The target is the 3-oxoacyl-[acyl-carrier-protein] reductase MabA.

Target sequence: MDRLTGRVALVTGAAGGIGSATAQRLAREGARVIVTDVREPEARRVADEITASGGQAIALAHDVTDADAWQHVIDVAEVEYGGLGILVNNAGIGNFAGVEDITIEEYEKVIAVSQTSVFLGLKFAVAAVKASGHGSVVNISSICGVAGTTGRSFSYHAAKGAVGQMTKNTAIRWAQEGVRVNSVHPGYIGTPGVLAKGDDVVAALVATTPMGRLGDPDEIASVVAFLASDDASFVTGAEIHVDGGFLAR

Starting binder sequence: SRAARLREKAERYMARLAEIRRNSSGNAFPDEIAELILEAADDFDDDDDDDEDVNELGRELFEEVARAARSVLEENRRDDADERRRRRR

Computed backbone of the complex, before any changes:
Amino acid sequence: MDRLTGRVALVTGAAGGIGSATAQRLAREGARVIVTDVREPEARRVADEITASGGQAIALAHDVTDADAWQHVIDVAEVEYGGLGILVNNAGIGNFAGVEDITIEEYEKVIAVSQTSVFLGLKFAVAAVKASGHGSVVNISSICGVAGTTGRSFSYHAAKGAVGQMTKNTAIRWAQEGVRVNSVHPGYIGTPGVLAKGDDVVAALVATTPMGRLGDPDEIASVVAFLASDDASFVTGAEIHVDGGFLAR
Amino acid sequence: SRAARLREKAERYMARLAEIRRNSSGNAFPDEIAELILEAADDFDDDDDDDEDVNELGRELFEEVARAARSVLEENRRDDADERRRRRR
Repeated sequence: MDRLTGRVALVTGAAGGIGSATAQRLAREGARVIVTDVREPEARRVADEITASGGQAIALAHDVTDADAWQHVIDVAEVEYGGLGILVNNAGIGNFAGVEDITIEEYEKVIAVSQTSVFLGLKFAVAAVKASGHGSVVNISSICGVAGTTGRSFSYHAAKGAVGQMTKNTAIRWAQEGVRVNSVHPGYIGTPGVLAKGDDVVAALVATTPMGRLGDPDEIASVVAFLASDDASFVTGAEIHVDGGFLAR
Repeated sequence: SRAARLREKAERYMARLAEIRRNSSGNAFPDEIAELILEAADDFDDDDDDDEDVNELGRELFEEVARAARSVLEENRRDDADERRRRRR
């Protein structure tokens, strides 16, 4: 797979789950990948796995709420790989509390990591992504960014809903500047963390999902790779549901 | 004590599960069970290296909550299937 040969990609929250699968998939398709996470040793392990498989990757510690950290990561992309063309905003956290139960501090933490970080990524990467001539931004949202689900996880729904609107707004703004911007909305995905919680957890998640199974992290990563590639050259401002039919219910 | 707090936590999840069973219908019911079990999984993931007996209690209590949630979900699926069969005639 060579769709991304010569491209440089940054993936945030890439130490595990969907993020690590995405970094690995982009590298398999020929991209040079900057793997970032607050957990530097785990990000380094992912980068080492990519290079052991014949790909190209480097790892960086990256607090996505820190503007100086964003500037640093963009500078490293320029120094080490000559630029940046693909940005995957994947870092995020959630909280299960409903609106009357969540504290202001808990709310602000989720907003900072899951919403404001996407703004910072767009702001700090825009010059590089435009200069690449083949810019693609993929924002990882959620089914919670589209549906109200159970009326809980209030701050997560707020953050992931905002990511959808940030996507549409910047897609329009950059449409004539060679940059596409899209969001991916995962349903319940069988990451190692989810699978480790046990069969009863898995069964409950599967019950919500029309396809009758969890998604694999690479099933999200493959959509991200498509959106990052020139195969998606007329796709911008799109919300792509990768949820096993959850949102179609 | 930490053990007492863990038991109270499990009781709150069991009470929440009972409320979901009484008050929910349609797509909301499976979604609420899924969210409950994910929240419980996170809430009980709090081991303490100095207190392995209490860590084991926490794991056992979560497994009890998870089994109960799955059982309620499976009961609801059977009831929905029976109702759909009666309606089709």

Every structure and binding effect we discuss is a computer prediction, and none has been measured.

## Candidate 1: positions 38, 39 and 77

We begin with three binder mutations: leucine 38 to phenylalanine, glutamate 39 to arginine and arginine 77 to histidine. Leu38 sits against the target's Phe96, Tyr188 and Leu205, Glu39 touches Phe96 and forms a salt bridge with target Arg152, and Arg77 rests on target Ala207.

The candidate ranks far lower than its parent, the starting design, and has no reliable binding pose. Plausibly, Arg39 repels Arg152 and the larger ring crowds the leucine's site, but we cannot separate these effects.

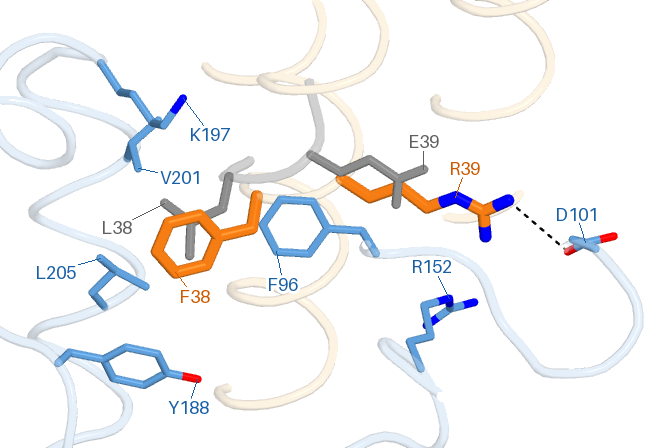
Leucine 38 to phenylalanine and glutamate 39 to arginine, with old side chains gray, new ones orange, and target residues including Phe96 and Arg152 blue. Only one of the repeated predictions is pictured each time, with dashes for its possible hydrogen bonds; the text follows the consensus of the predictions, so the two can differ.

## Candidate 2: positions 27, 31 and 73

From the same parent come asparagine 27 to histidine, aspartate 31 to methionine and leucine 73 to arginine. Asn27 touches target Arg249, while Asp31 pairs with that arginine and contacts target Phe246. Leu73 covers the target's Ala204 and Ala207.

The calculation strongly disfavors this set and cannot place the binder with confidence. Losing a salt bridge and putting a charge against two alanines are both likely costs.

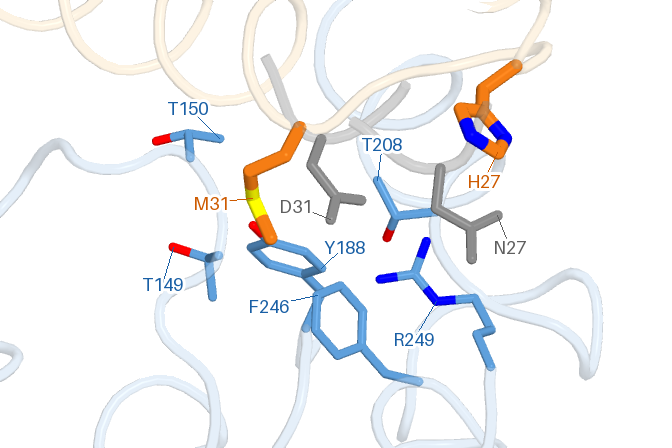
Aspartate 31 to methionine and asparagine 27 to histidine, overlaid on the parent's pose near target Phe246 and Arg249.

## Candidate 3: positions 30 and 32

Now take proline 30 to aspartate and glutamate 32 to alanine, both in the binder's second helix. Pro30 lies against target Ala207 and Thr208, and Glu32 against target Thr150.

This pair ranks higher and gives us a new parent. Both new side chains only graze those partners. Elsewhere, binder Asn27 gains a hydrogen bond to target Arg249 and binder Glu35 a salt bridge to target Arg152, while binder Arg16 and Asp42 lose packing contacts. The benefit may be indirect, with the helix settling into a better position.

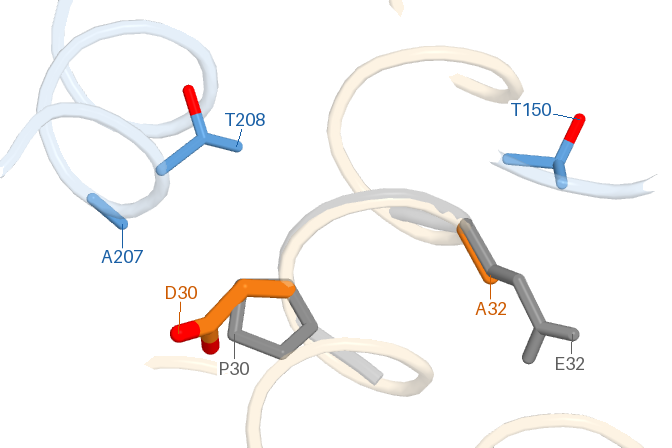
Proline 30 to aspartate and glutamate 32 to alanine beside target Thr150, Ala207 and Thr208.

## Candidate 4: positions 31, 37 and 62

Here we have aspartate 31 to glutamate, isoleucine 37 to tyrosine and phenylalanine 62 to tyrosine. Asp31 holds target Arg249, Ile37 lies across target Asp200, Val201 and Ala204, and Phe62 also meets Val201.

Together they are expected to reduce affinity sharply. Glu31 still touches target Phe246 but loses the salt bridge, suggesting that length matters as well as charge. Tyr37 keeps the isoleucine's partners, Tyr62 makes only glancing contact, and neighboring packing shifts, perhaps to accommodate the extra bulk.

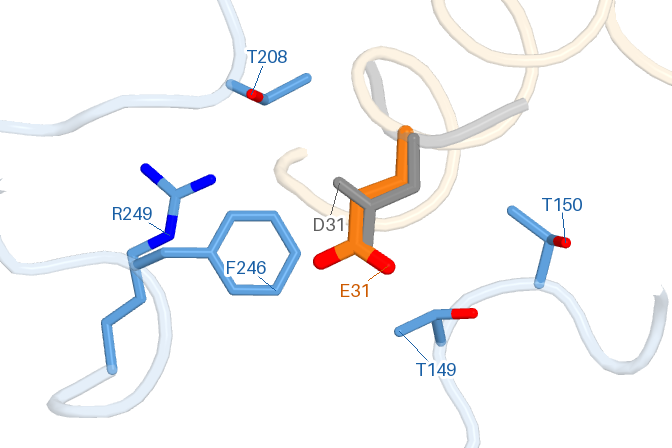
Aspartate 31 to glutamate near target Phe246 and Arg249.

## Candidate 5: positions 38, 39 and 73

Next come leucine 38 to valine, glutamate 39 to tyrosine and leucine 73 to tryptophan. In the parent, Leu38 occupies the hydrophobic patch around target Phe96, Glu39 pairs with target Arg152, and Leu73 touches target Ala207.

The result ranks much lower, and no dependable pose emerges. Valine may be too short for the patch and tryptophan too large for its place, while tyrosine cannot replace the negative charge.

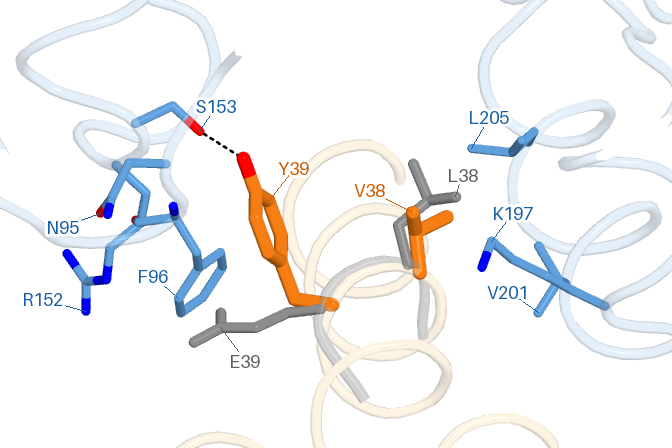
Glutamate 39 to tyrosine and leucine 38 to valine near target Phe96, Arg152 and Leu205.

## Candidate 6: positions 9 and 37

Consider lysine 9 to methionine with isoleucine 37 to methionine. Lys9, in the first helix, has no lasting contact with the target, whereas Ile37 meets its Asp200, Val201 and Ala204.

The calculation favors the pair, and both mutations carry forward. Met37 keeps the same partners. Target Lys197 gains packing from binder Leu38 and a salt bridge from binder Asp42, although Leu38 leaves target Tyr188 and binder Phe62 leaves Val201. Flexible methionine may fit this helical surface more easily than isoleucine or tyrosine, but Met9 could also contribute.

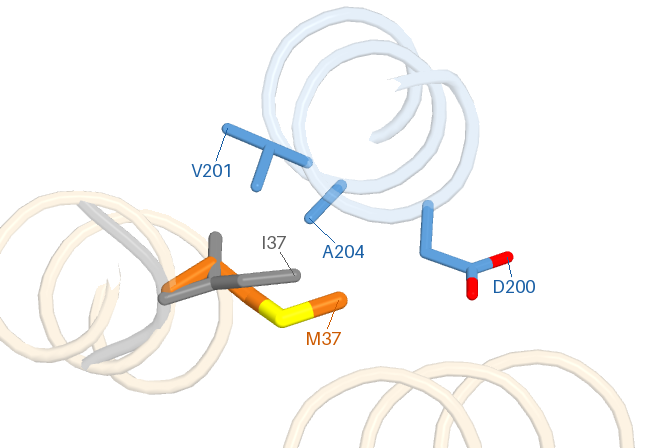
Isoleucine 37 to methionine against target Asp200, Val201 and Ala204.

## Candidate 7: positions 16 and 34

The mutations are arginine 16 to tryptophan and alanine 34 to asparagine. Arg16 sits near the like charge of target Arg152, and Ala34 nestles against target Leu205.

We see a large drop in rank, with no trustworthy pose. Any relief of charge repulsion is apparently outweighed. Asparagine may be too large and polar for the alanine's site, or the tryptophan may be hard to accommodate.

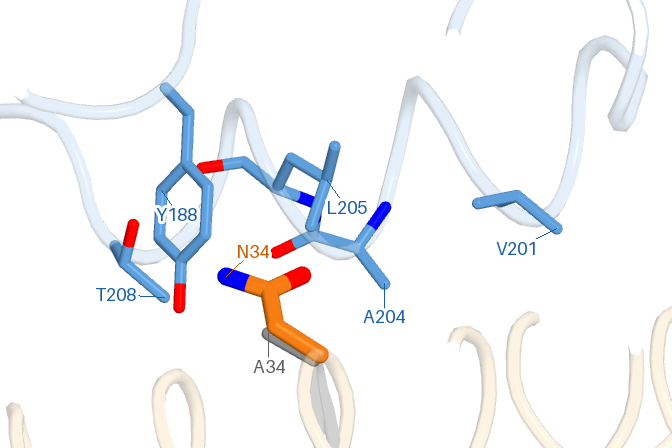
Alanine 34 to asparagine, superimposed on the parent's pose near target Tyr188 and Leu205.

## Candidate 8: positions 16, 31 and 41

This candidate combines arginine 16 to tyrosine, aspartate 31 to glutamate and alanine 41 to glutamate. Arg16 neighbors target Arg152, Asp31 engages target Phe246 and Arg249, and Ala41 touches target Lys197.

It is heavily disfavored by the calculation. You might picture Glu41 pairing with the lysine, but the pose is too uncertain to say. The longer acid at position 31 is again a suspect.

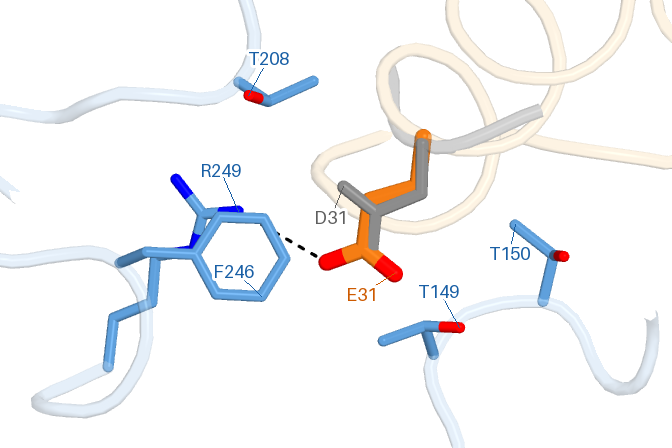
Aspartate 31 to glutamate with target Thr208, Phe246 and Arg249.

## Candidate 9: positions 31, 35 and 70

Aspartate 31 to glutamate now accompanies glutamate 35 to glutamine and arginine 70 to tyrosine. The old residues form salt bridges with target Arg249, Arg152 and Asp200, respectively. Glu35 also contacts target Phe96 and hydrogen bonds to target Thr150 and Ser153.

This combination is expected to reduce affinity greatly. All of those bridges disappear, as does the one between binder Asp42 and target Lys197. Gln35 retains only packing with Arg152 and the Ser153 bond, and Tyr70 still rests on Asp200. Packing alone probably cannot replace the charge pairs.

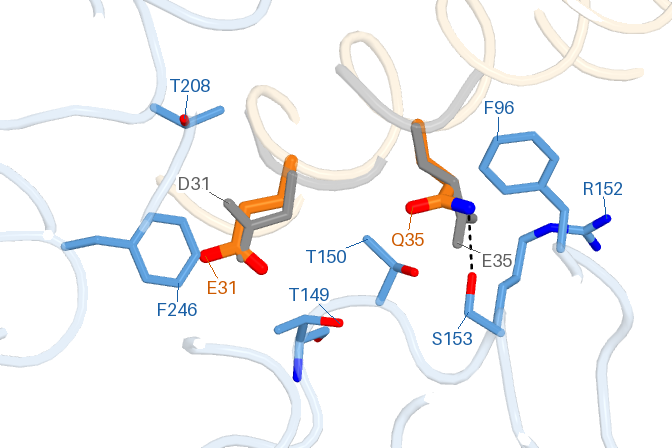
Glutamate 35 to glutamine and aspartate 31 to glutamate near target Arg152, Ser153 and Phe246.

## Candidate 10: positions 36, 74 and 77

We turn to leucine 36 to phenylalanine, glutamate 74 to aspartate and arginine 77 to glutamine. Neither Leu36 nor Glu74 contacts the target consistently, and Arg77, in the third helix, now just brushes target Ala207.

The trio is expected to enhance affinity, so this candidate becomes the parent. Phe36 and Asp74 stay off the interface, and Gln77 makes the same faint contact. The contacts do not explain this gain.

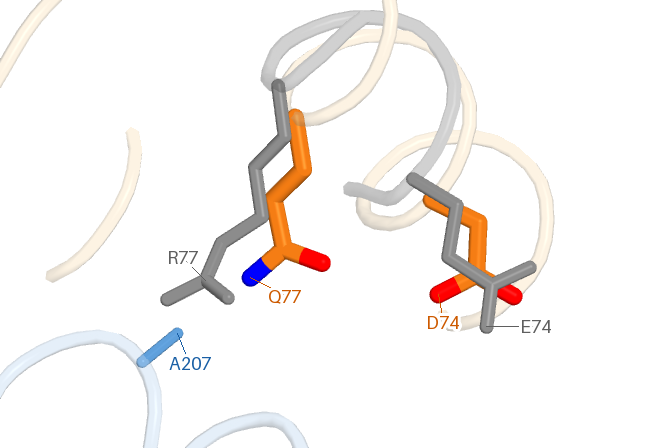
Arginine 77 to glutamine and glutamate 74 to aspartate, shown with target Ala207.

## Candidate 11: positions 30 and 32

Aspartate 30 to proline and alanine 32 to glutamate restore two starting residues. In the current parent, Asp30 rests on target Thr208 and Ala32 skims target Thr150.

The reversal ranks lower, in agreement with candidate 3. Pro30 touches target Ala207 and Glu32 regains packing with Thr150, so closer contact is not necessarily better. Aspartate near a helix's start and alanine within it may simply support the helix well.

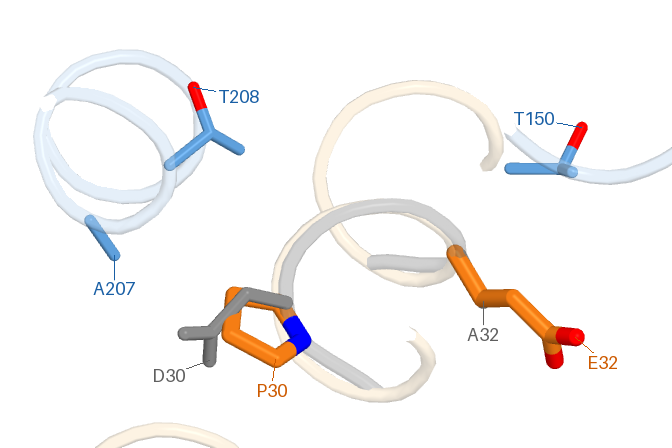
Aspartate 30 to proline and alanine 32 to glutamate beside target Thr150, Ala207 and Thr208.

## Candidate 12: positions 16 and 35

Here arginine 16 to proline joins glutamate 35 to glutamine. Arg16 lies near target Arg152, which Glu35 holds in a salt bridge.

This one ranks far lower than the parent. Pro16 has no stable target contact, and Gln35 keeps its hydrogen bond to target Ser153 but loses the bridge and the bond to target Thr150. That again suggests the charge matters, though proline could also disrupt the first helix.

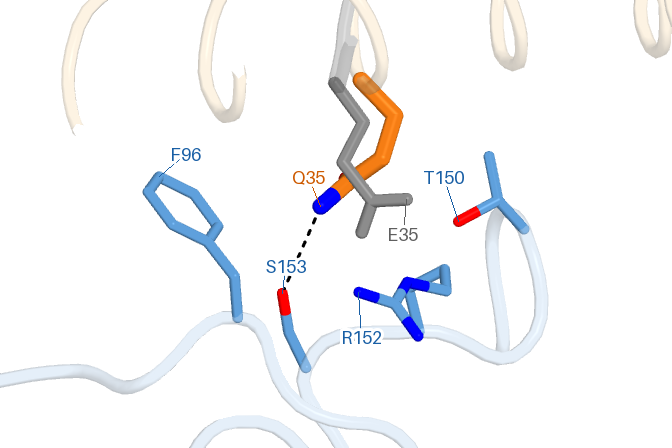
Glutamate 35 to glutamine among target Phe96, Thr150, Arg152 and Ser153.

## Candidate 13: positions 35 and 70

Now look at glutamate 35 to tryptophan and arginine 70 to asparagine. Glu35 bonds with Thr150, Arg152 and Ser153 in a target loop, and Arg70 pairs with target Asp200.

The calculation disfavors them by a wide margin. Trp35 reaches target Cys144 and hydrogen bonds to target Thr149, while Asn70 hydrogen bonds to Asp200. These new contacts seem a poor trade for the salt bridges and the glutamate's hydrogen bonds.

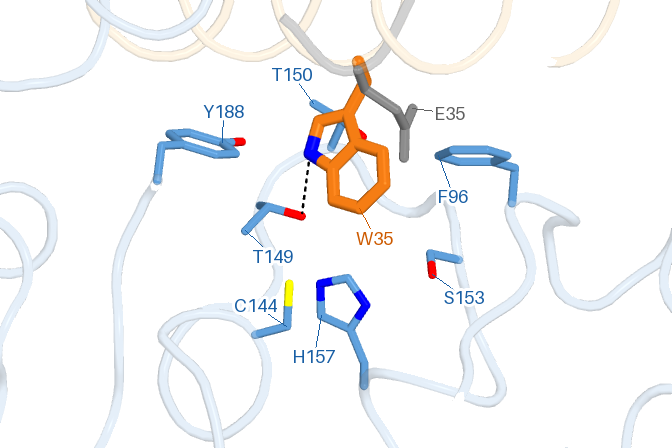
Glutamate 35 to tryptophan near target Phe96, Cys144, Thr149 and Ser153.

## Candidate 14: positions 32 and 34

The mutations here are alanine 32 to glycine and alanine 34 to proline. Ala32 hardly reaches target Thr150, while Ala34 fits against target Tyr188 and Leu205.

The candidate ranks much lower, and its placement is uncertain. Glycine loosens helices and proline interrupts their backbone hydrogen bonds, so the main binding helix is probably destabilized.

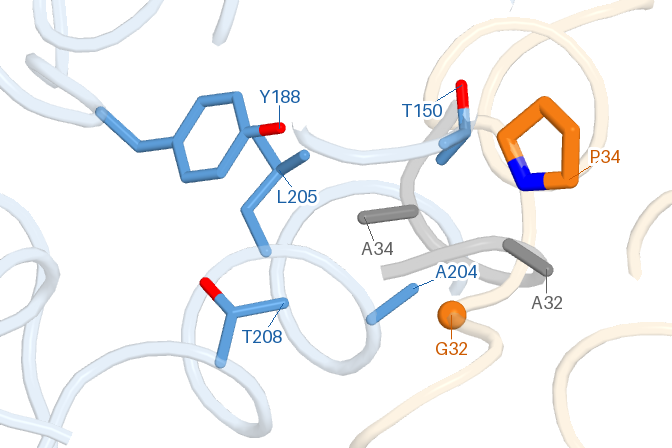
Alanine 34 to proline and alanine 32 to glycine, overlaid on the parent's pose near target Thr150, Tyr188 and Leu205.

## Candidate 15: positions 31 and 67

Take aspartate 31 to glutamine with arginine 67 to lysine. Asp31 contacts target Phe246 and pairs with target Arg249, whereas Arg67 only grazes target Asp200.

These mutations are expected to reduce affinity, so the parent stays. Gln31 keeps the Phe246 contact without the salt bridge, and Lys67 behaves much like the arginine. The missing bridge is the likelier cause.

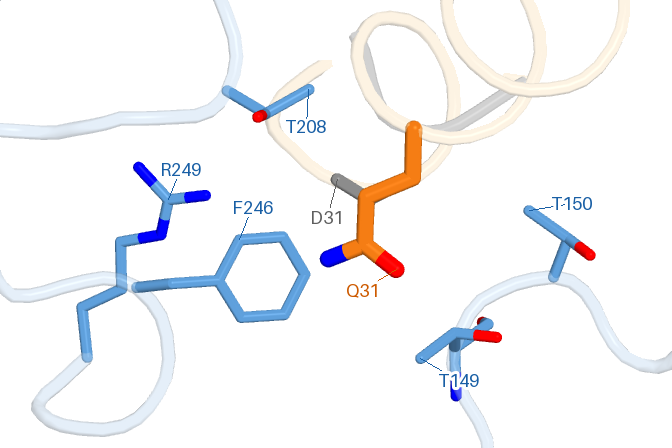
Aspartate 31 to glutamine near target Phe246 and Arg249.

## What MabA wants from a binder

The best design overall is candidate 10, which includes the mutations of candidates 3 and 6 and ranks far higher than the start, with a confidently predicted interface.

Final sequence: SRAARLREMAERYMARLAEIRRNSSGNAFDDAIAEFMLEAADDFDDDDDDDEDVNELGRELFEEVARAARSVLDENQRDDADERRRRRR

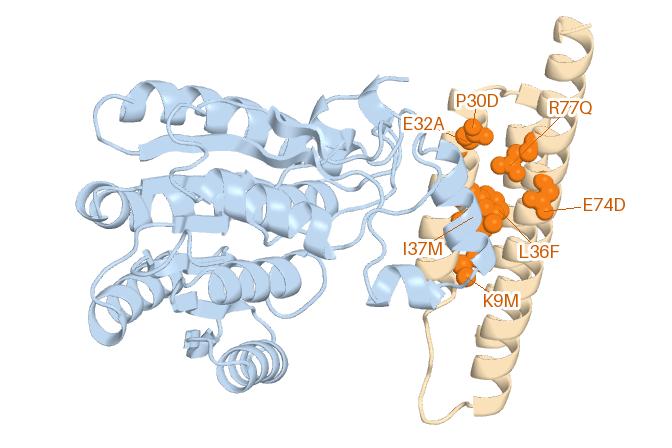
The final complex, with the target pale blue, the binder pale orange and side chains that differ from the start as orange spheres.

The predictions favor an acidic second helix facing the target's positive charges: Asp31 for Arg249, Glu35 and Glu39 for Arg152, and Asp42 for Lys197. Between these, they favor a small Ala34, a flexible Met37 and a medium-sized Leu38 against the target's hydrophobic surface around Phe96, Tyr188, Val201 and Leu205. The binder's third helix adds Arg70 for target Asp200 and Leu73 for target Ala204 and Ala207.

Because the mutations come in groups, each individual preference is an inference. Still, the predictions favor keeping Asp30 with Ala32, and they argue against removing the paired charges, lengthening Asp31, crowding the nonpolar positions, or putting proline and glycine into the helices.